# Editing an antibody against PqqD

The target is coenzyme PQQ synthesis protein D (PqqD) from Micrococcaceae.

Target sequence: MRKNTTRTVEAGDVFQPSPKITFNVDDDGVTVFDARGGTYWRGNATAADVMAAIEQNLQVGDVVDKISESYGVDPHRVRRDVHALIGELQQSGIIRRVSL

Starting antibody Fv, with its heavy chain (HC) and light chain (LC) each numbered sequentially: VH: DVQLQESGPSLVKPSQTLSLTCSVTGDFSISPMWSWIRKFPGNRLEYMGYVLGKEEKDYNPSLKSRISITRDTSKNQYYLDLNSVTTEDTATYYCANTGRGYWGQGTLVTVSA VL: DIVLTQSPATLSVTPGNSVSLSCRASQSVDSYLHWYQQKSHESPRLLIKFAKTLESGIPSRFSGSGSGTDFTLSINSVETEDFGMYFCQQGYDSPWTFGGGTKLEIK

Here is the predicted structure of the unmutated complex.
């Protein structure tokens, strides 16, 4: 019987917000609720920018580039933090990988 | 539509500074990252470095103290200065935004006594 | 520096046949591996980004696969406009580097 596994976040991956997740963006960041279970997650302004890019169906590598450009920081330095954040959001069920 | 055009001398003498300009026109002129790449005789490509925003720069270590990449955002121009050139710096030079797939036409620079 | 080794150096093919071009990285680049085509007297053209994703306007006969260190560009049913140089490029670590290229030529 096959186990469910979480695959690592790769540059070519595309993610979308999970169904039934509600987002509230304010000046300082993003707050996330699961509409059924009351799941709560709070992220900073960078997390809000990453969520916005995910809603645009950007590949993870393009999210890294967009954050790098927005903050004027080399993409190779931003990469680790963005990949880790996306992995955290996936593990928390806030976003899901898009097939294809 | 986006267009990049390299300009500068086609012949430079050894020990001089090679100076090139990249002029950008079109809808993405506000992109903060621009790079220089060169292609040697024999089809070898070398990433030289880039400028990002006002202060962030990344140079290929093989060129370290010889290279300067700068920008003038009011003119949508990006500049390459390569000091102390030798005949081994003979190449076609491109400006590019490689992450978005935009490249200039390239300009051949020959370093010869 | 991450070294990208492309093989074969030259590939002769009759139009209509399919080919695969290899790129091997000296260390993992995740999927930060891109493929370019460069024809004579032209600038490089981005074909594939992040190992697998076809750029807009690139024919579907091109495809990419791989992750980590081993990558492949495949061309189904090569057409006459496909002849030229193919380069892989890694955008994982500074300095960003290119492979030595594969020349695709008519047999």

Every structure and effect on binding here comes from a computer prediction, and none has been measured.

## CDR-H2 and the LC loops

How does HC E56T/LC Y92L affect the predicted favourability of binding? It goes down sharply from the starting design, which remains the running best. HC E56, in CDR-H2, forms a salt bridge with target R77 while lying against the like-charged D74. LC Y92, in CDR-L3, rests on target R79 and hydrogen bonds to it through the backbone. The variant has no reliable pose, and either edit could be responsible.

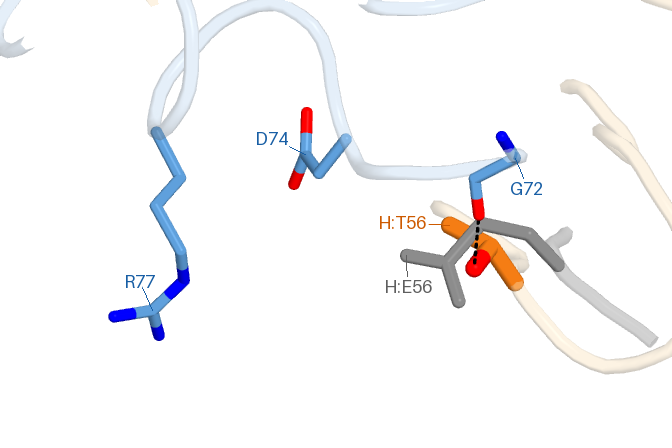
HC E56T beside target G72, D74 and R77, with the old side chain gray, the new one orange and target residues blue. Here and below, any dashes link polar atoms that lie close in one sampled model; only those that persist from model to model count as bonds in the text.

What does LC Y32Q/Y92H do to predicted affinity? It lowers it steeply. LC Y32, in CDR-L1, lies against target A11, G61, R79 and H83 and hydrogen bonds to H83. The new pose is uncertain, but swapping both tyrosines for smaller polar residues plausibly leaves too little surface against target R79.

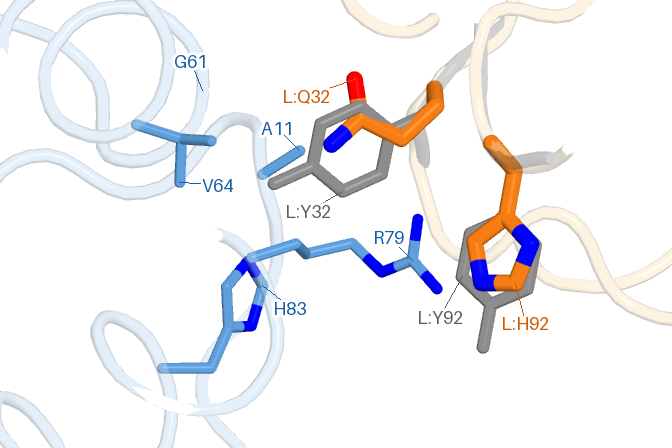
LC Y32Q/Y92H laid onto the earlier design's pose, with target A11, G61, R79 and H83.

Does predicted binding drop with LC D30S? Yes, it drops. LC D30, in CDR-L1, sits near the like-charged target E10, so removing its charge looks attractive. But it also hydrogen bonds to the backbone of target A11. The variant cannot be placed with confidence, and the shorter serine may miss that bond.

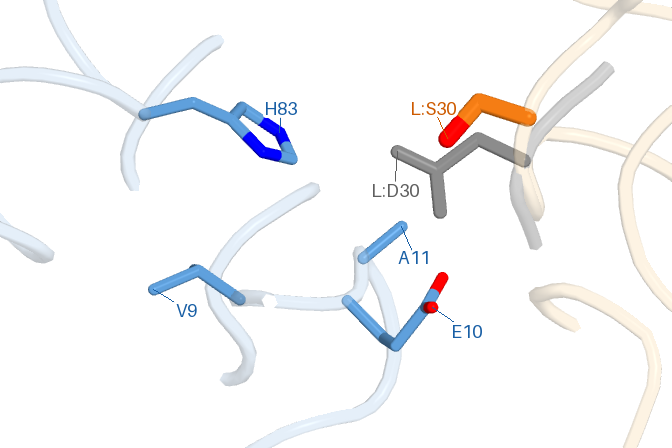
LC D30S beside target V9, E10, A11 and H83.

## Around target D74, D62 and E10

How does computed binding respond to HC Y50R/LC K49Q? It becomes much less favourable. HC Y50, in CDR-H2, hydrogen bonds to target D74, and the framework residue LC K49 forms a salt bridge with target D62. Arginine could in principle pair with D74, but neutral glutamine gives up the existing bridge, and no dependable pose emerges.

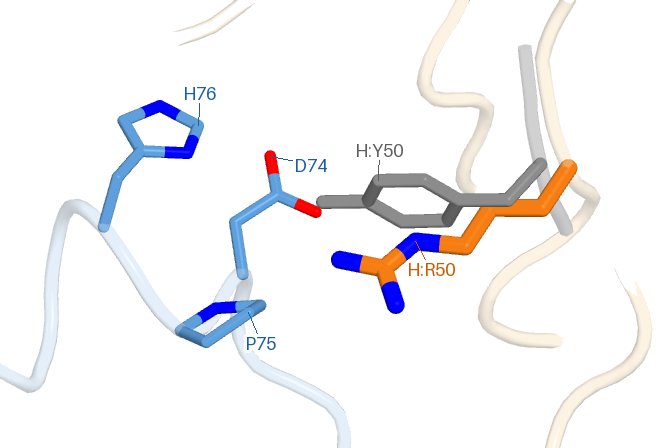
HC Y50R laid onto the earlier design's pose, with target D74, P75 and H76.

What happens to expected affinity with HC E56K/LC S31W? It falls a long way. Lysine at HC 56 might suit target D74, yet it would face R77 with the same charge. In CDR-L1, tryptophan replaces the small LC S31, which hydrogen bonds to target E10. Crowding there is possible, though the pose is too uncertain to say.

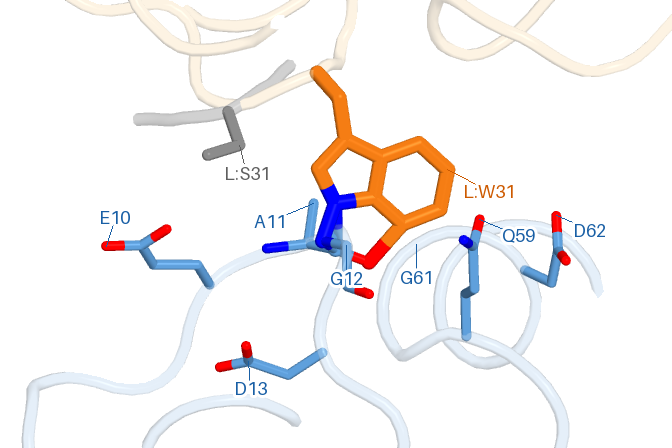
LC S31W near target E10, A11, G12 and Q59.

Does LC S31Y/F50Y weaken modelled binding? Yes, severely. LC F50, in CDR-L2, covers target A11, Q59, G61 and D62, and tyrosine adds only a hydroxyl to it. The bigger change is another large ring at LC 31. That makes it the likelier suspect, but the pairing and the unresolved pose leave the matter open.

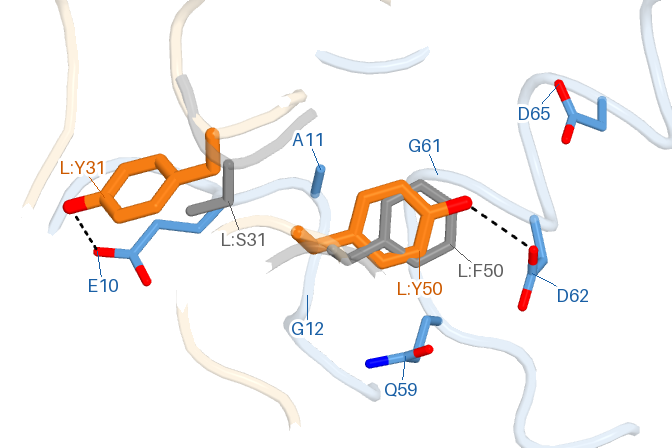
LC S31Y/F50Y near target E10, A11, Q59, G61 and D62.

## The surface from target Q59 to H83

How does LC Y32W/Y92I change the predicted favourability of binding? It goes far down, with no convincing pose. Tryptophan keeps LC 32 aromatic but lacks the tyrosine hydroxyl, the likely partner of target H83. Branched isoleucine at LC 92 offers target R79 no flat ring to lie against.

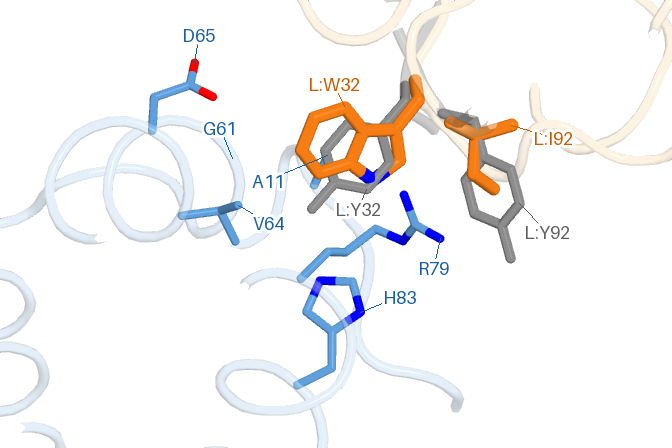
LC Y32W/Y92I with target A11, G61, R79 and H83.

What does LC K49N/T53S do to computed affinity? It lowers it greatly. Asparagine cannot reproduce the salt bridge from LC K49 to target D62. LC T53, in CDR-L2, both touches and hydrogen bonds to target Q59, and serine keeps its hydroxyl but drops its methyl. Either loss could matter, as the variant has no settled pose.

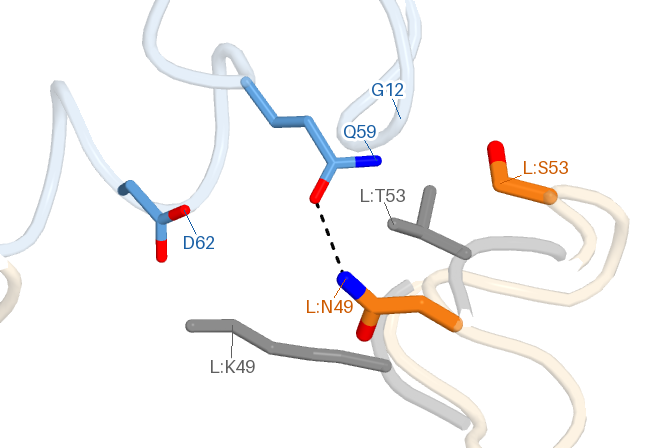
LC K49N/T53S beside target G12, Q59 and D62.

Does predicted binding drop with LC D30T/Y32K? Yes, by a wide margin. Threonine may miss the bond LC D30 makes to the target A11 backbone, while lysine trades the LC Y32 ring for a positive charge near target R79. Both explanations are guesses without a trustworthy pose.

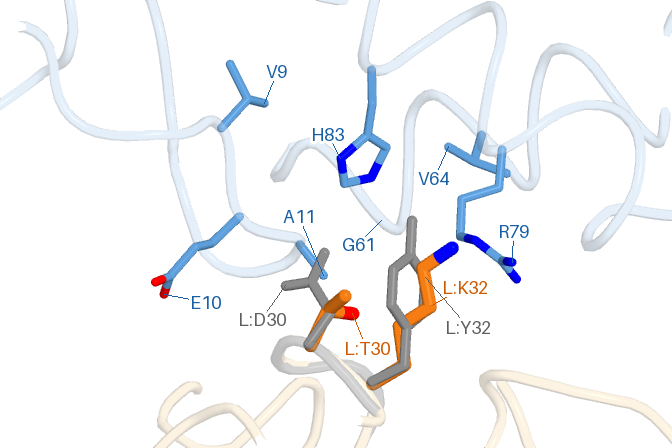
LC D30T/Y32K laid onto the earlier design's pose, with target E10, A11, R79 and H83.

How does LC F50W affect modelled binding? It becomes far more favourable, and this variant takes over as the running best. Tryptophan keeps the phenylalanine's contacts with target A11, Q59, G61 and D62, extends to D65 and adds a hydrogen bond to D62. A broader ring with an NH donor seems well matched to this acidic helix surface. Elsewhere, the salt bridge from HC E56 to target R77 disappears.

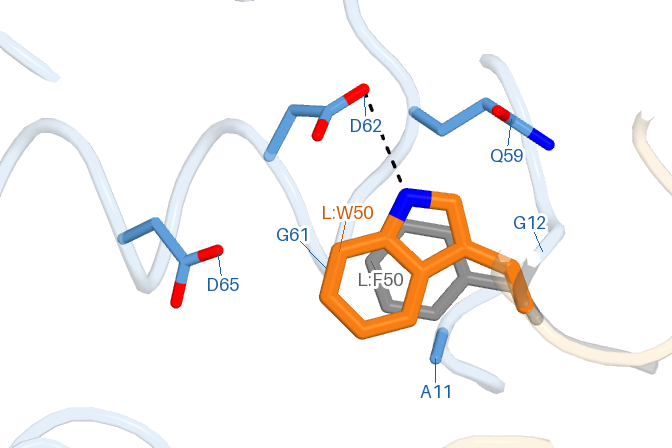
LC F50W with target A11, Q59, G61, D62 and D65.

## The target's G72 to H76 stretch and E10 loop

What does HC E56F/LC G91V do to predicted affinity? It raises it, and both edits join the running best. HC F56 still lies on target D74, but without the glutamate's like charge, which may be a relief. In CDR-L3, LC G91 had no steady contact, and valine only grazes target H76. LC W96 gains a hydrogen bond to H76 and leaves P75, while HC Y50 loses its bond to D74 and HC L52 leaves V73. Neither edit can claim the gain alone.

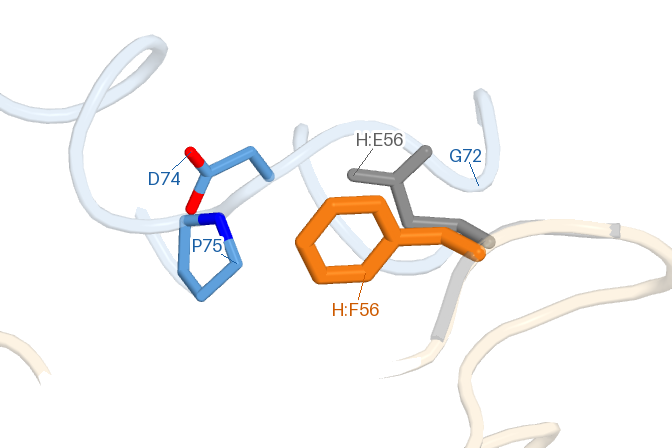
HC E56F beside target G72, D74 and P75.

Does expected binding drop with LC D30E/K49R? Yes, it drops, although both charges are conserved. LC E30 gives up the aspartate's contact with target E10 and its bond to the A11 backbone, merely brushing R79 and H83. LC R49 keeps the salt bridge to target D62, but LC W50 loses its hydrogen bond there. Side-chain length and shape appear to matter as well as charge.

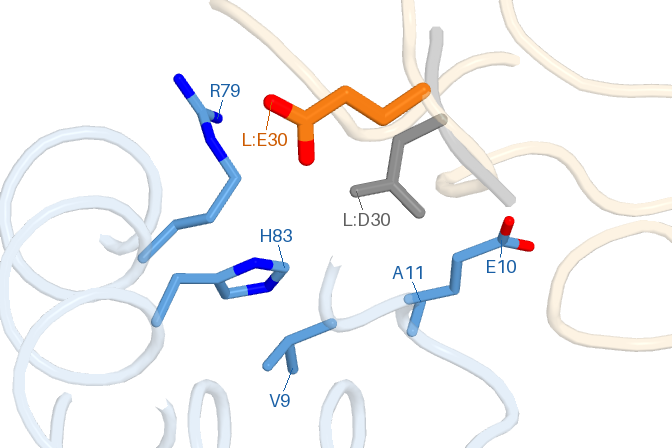
LC D30E with target E10, A11, R79 and H83.

How does HC Y50F/LC S31A affect the computed favourability of binding? It goes up, and the running best takes on both edits. Each removes a hydroxyl. HC Y50 no longer bonds to target D74, so phenylalanine can keep its contact with P75 at little apparent cost. LC A31 exchanges the serine's hydrogen bond to target E10 for contact with A11. Small size may count for more than that bond, though the two edits are not separated.

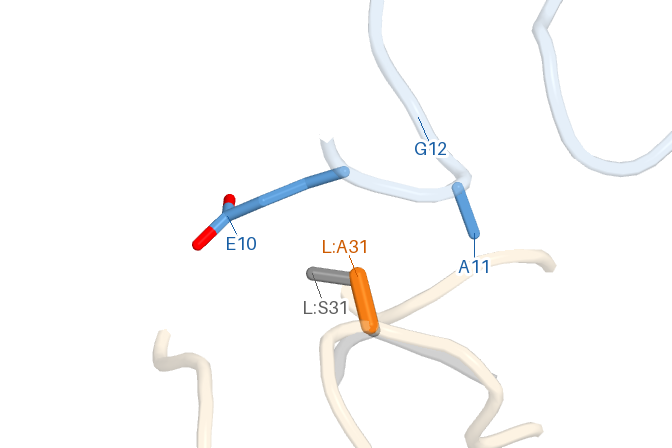
LC S31A beside target E10, A11 and G12.

What does HC L52Y do to modelled affinity? It lowers it. HC L52, in CDR-H2, nestles against target S68, E69 and G72. Tyrosine keeps those contacts and also reaches V73 and P75, so the contacts alone do not explain the decline. The ring may simply fit less comfortably.

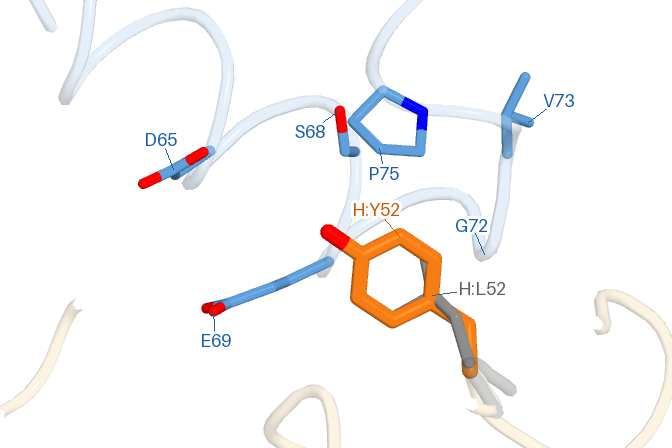
HC L52Y with target S68, E69, G72, V73 and P75.

Does HC L52F/D58G weaken predicted binding? Yes, drastically, and the pose becomes unreliable. Phenylalanine again puts a ring where leucine meets target S68, E69 and G72. HC D58, also in CDR-H2, only skims target H76, but glycine there could loosen the loop.

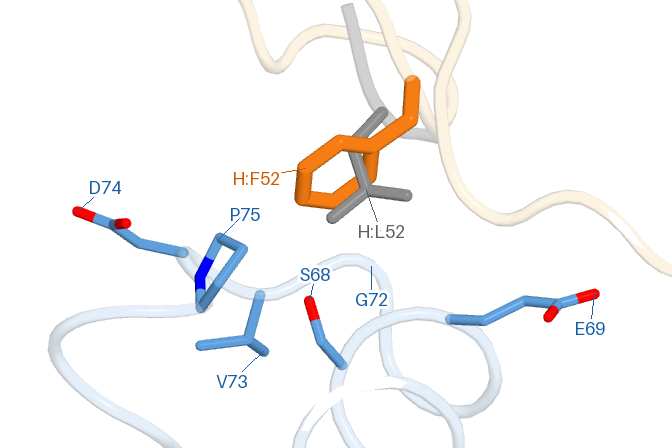
HC L52F with target S68, E69, G72 and P75.

## What PqqD wants from a binder

The best design overall carries HC Y50F/E56F and LC S31A/F50W/G91V. It is predicted to bind far better than the start, with a confidently modelled interface.

Final sequence: VH: DVQLQESGPSLVKPSQTLSLTCSVTGDFSISPMWSWIRKFPGNRLEYMGFVLGKEFKDYNPSLKSRISITRDTSKNQYYLDLNSVTTEDTATYYCANTGRGYWGQGTLVTVSA VL: DIVLTQSPATLSVTPGNSVSLSCRASQSVDAYLHWYQQKSHESPRLLIKWAKTLESGIPSRFSGSGSGTDFTLSINSVETEDFGMYFCQQVYDSPWTFGGGTKLEIK

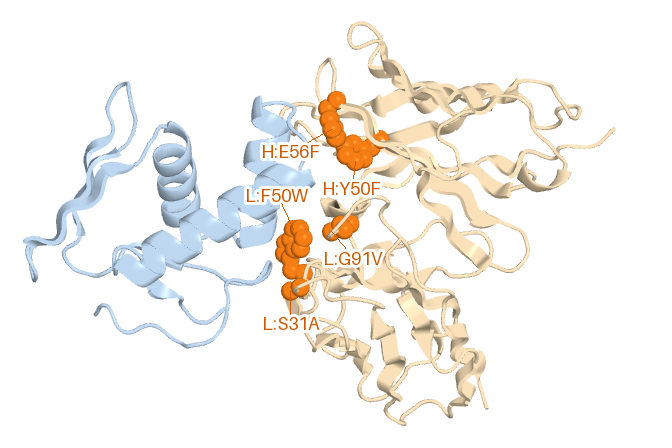
The whole final complex, with the target pale blue, the binder pale orange and side chains that differ from the start as orange spheres.

The predictions most clearly favor tryptophan at LC 50, spread over target A11 and the Q59 to D65 surface and hydrogen bonded to D62. Beside it, they favor lysine at LC 49 for D62 and threonine at LC 53 for Q59. Along the target's E10 loop, they favor aspartate at LC 30 and a small residue at LC 31. Tyrosines at LC 32 and 92 cover target H83 and R79, and every variant replacing either fares far worse, though always with a second edit.

On the HC side, the predictions favor nonpolar side chains: phenylalanines at 50 and 56 against target P75 and D74, and leucine at 52. Valine at LC 91 accompanies the gain with HC F56. The salt bridges from HC R100 to target E69 and from LC D93 to R79 persist, as does LC W96 against H76, but none of these positions is tested.

The changes to avoid, on these predictions, are rings at HC 52 or LC 31, loss of the LC 49 charge, and replacements for LC D30, even one that keeps its charge. Of these, only HC L52Y and LC D30S are tested alone.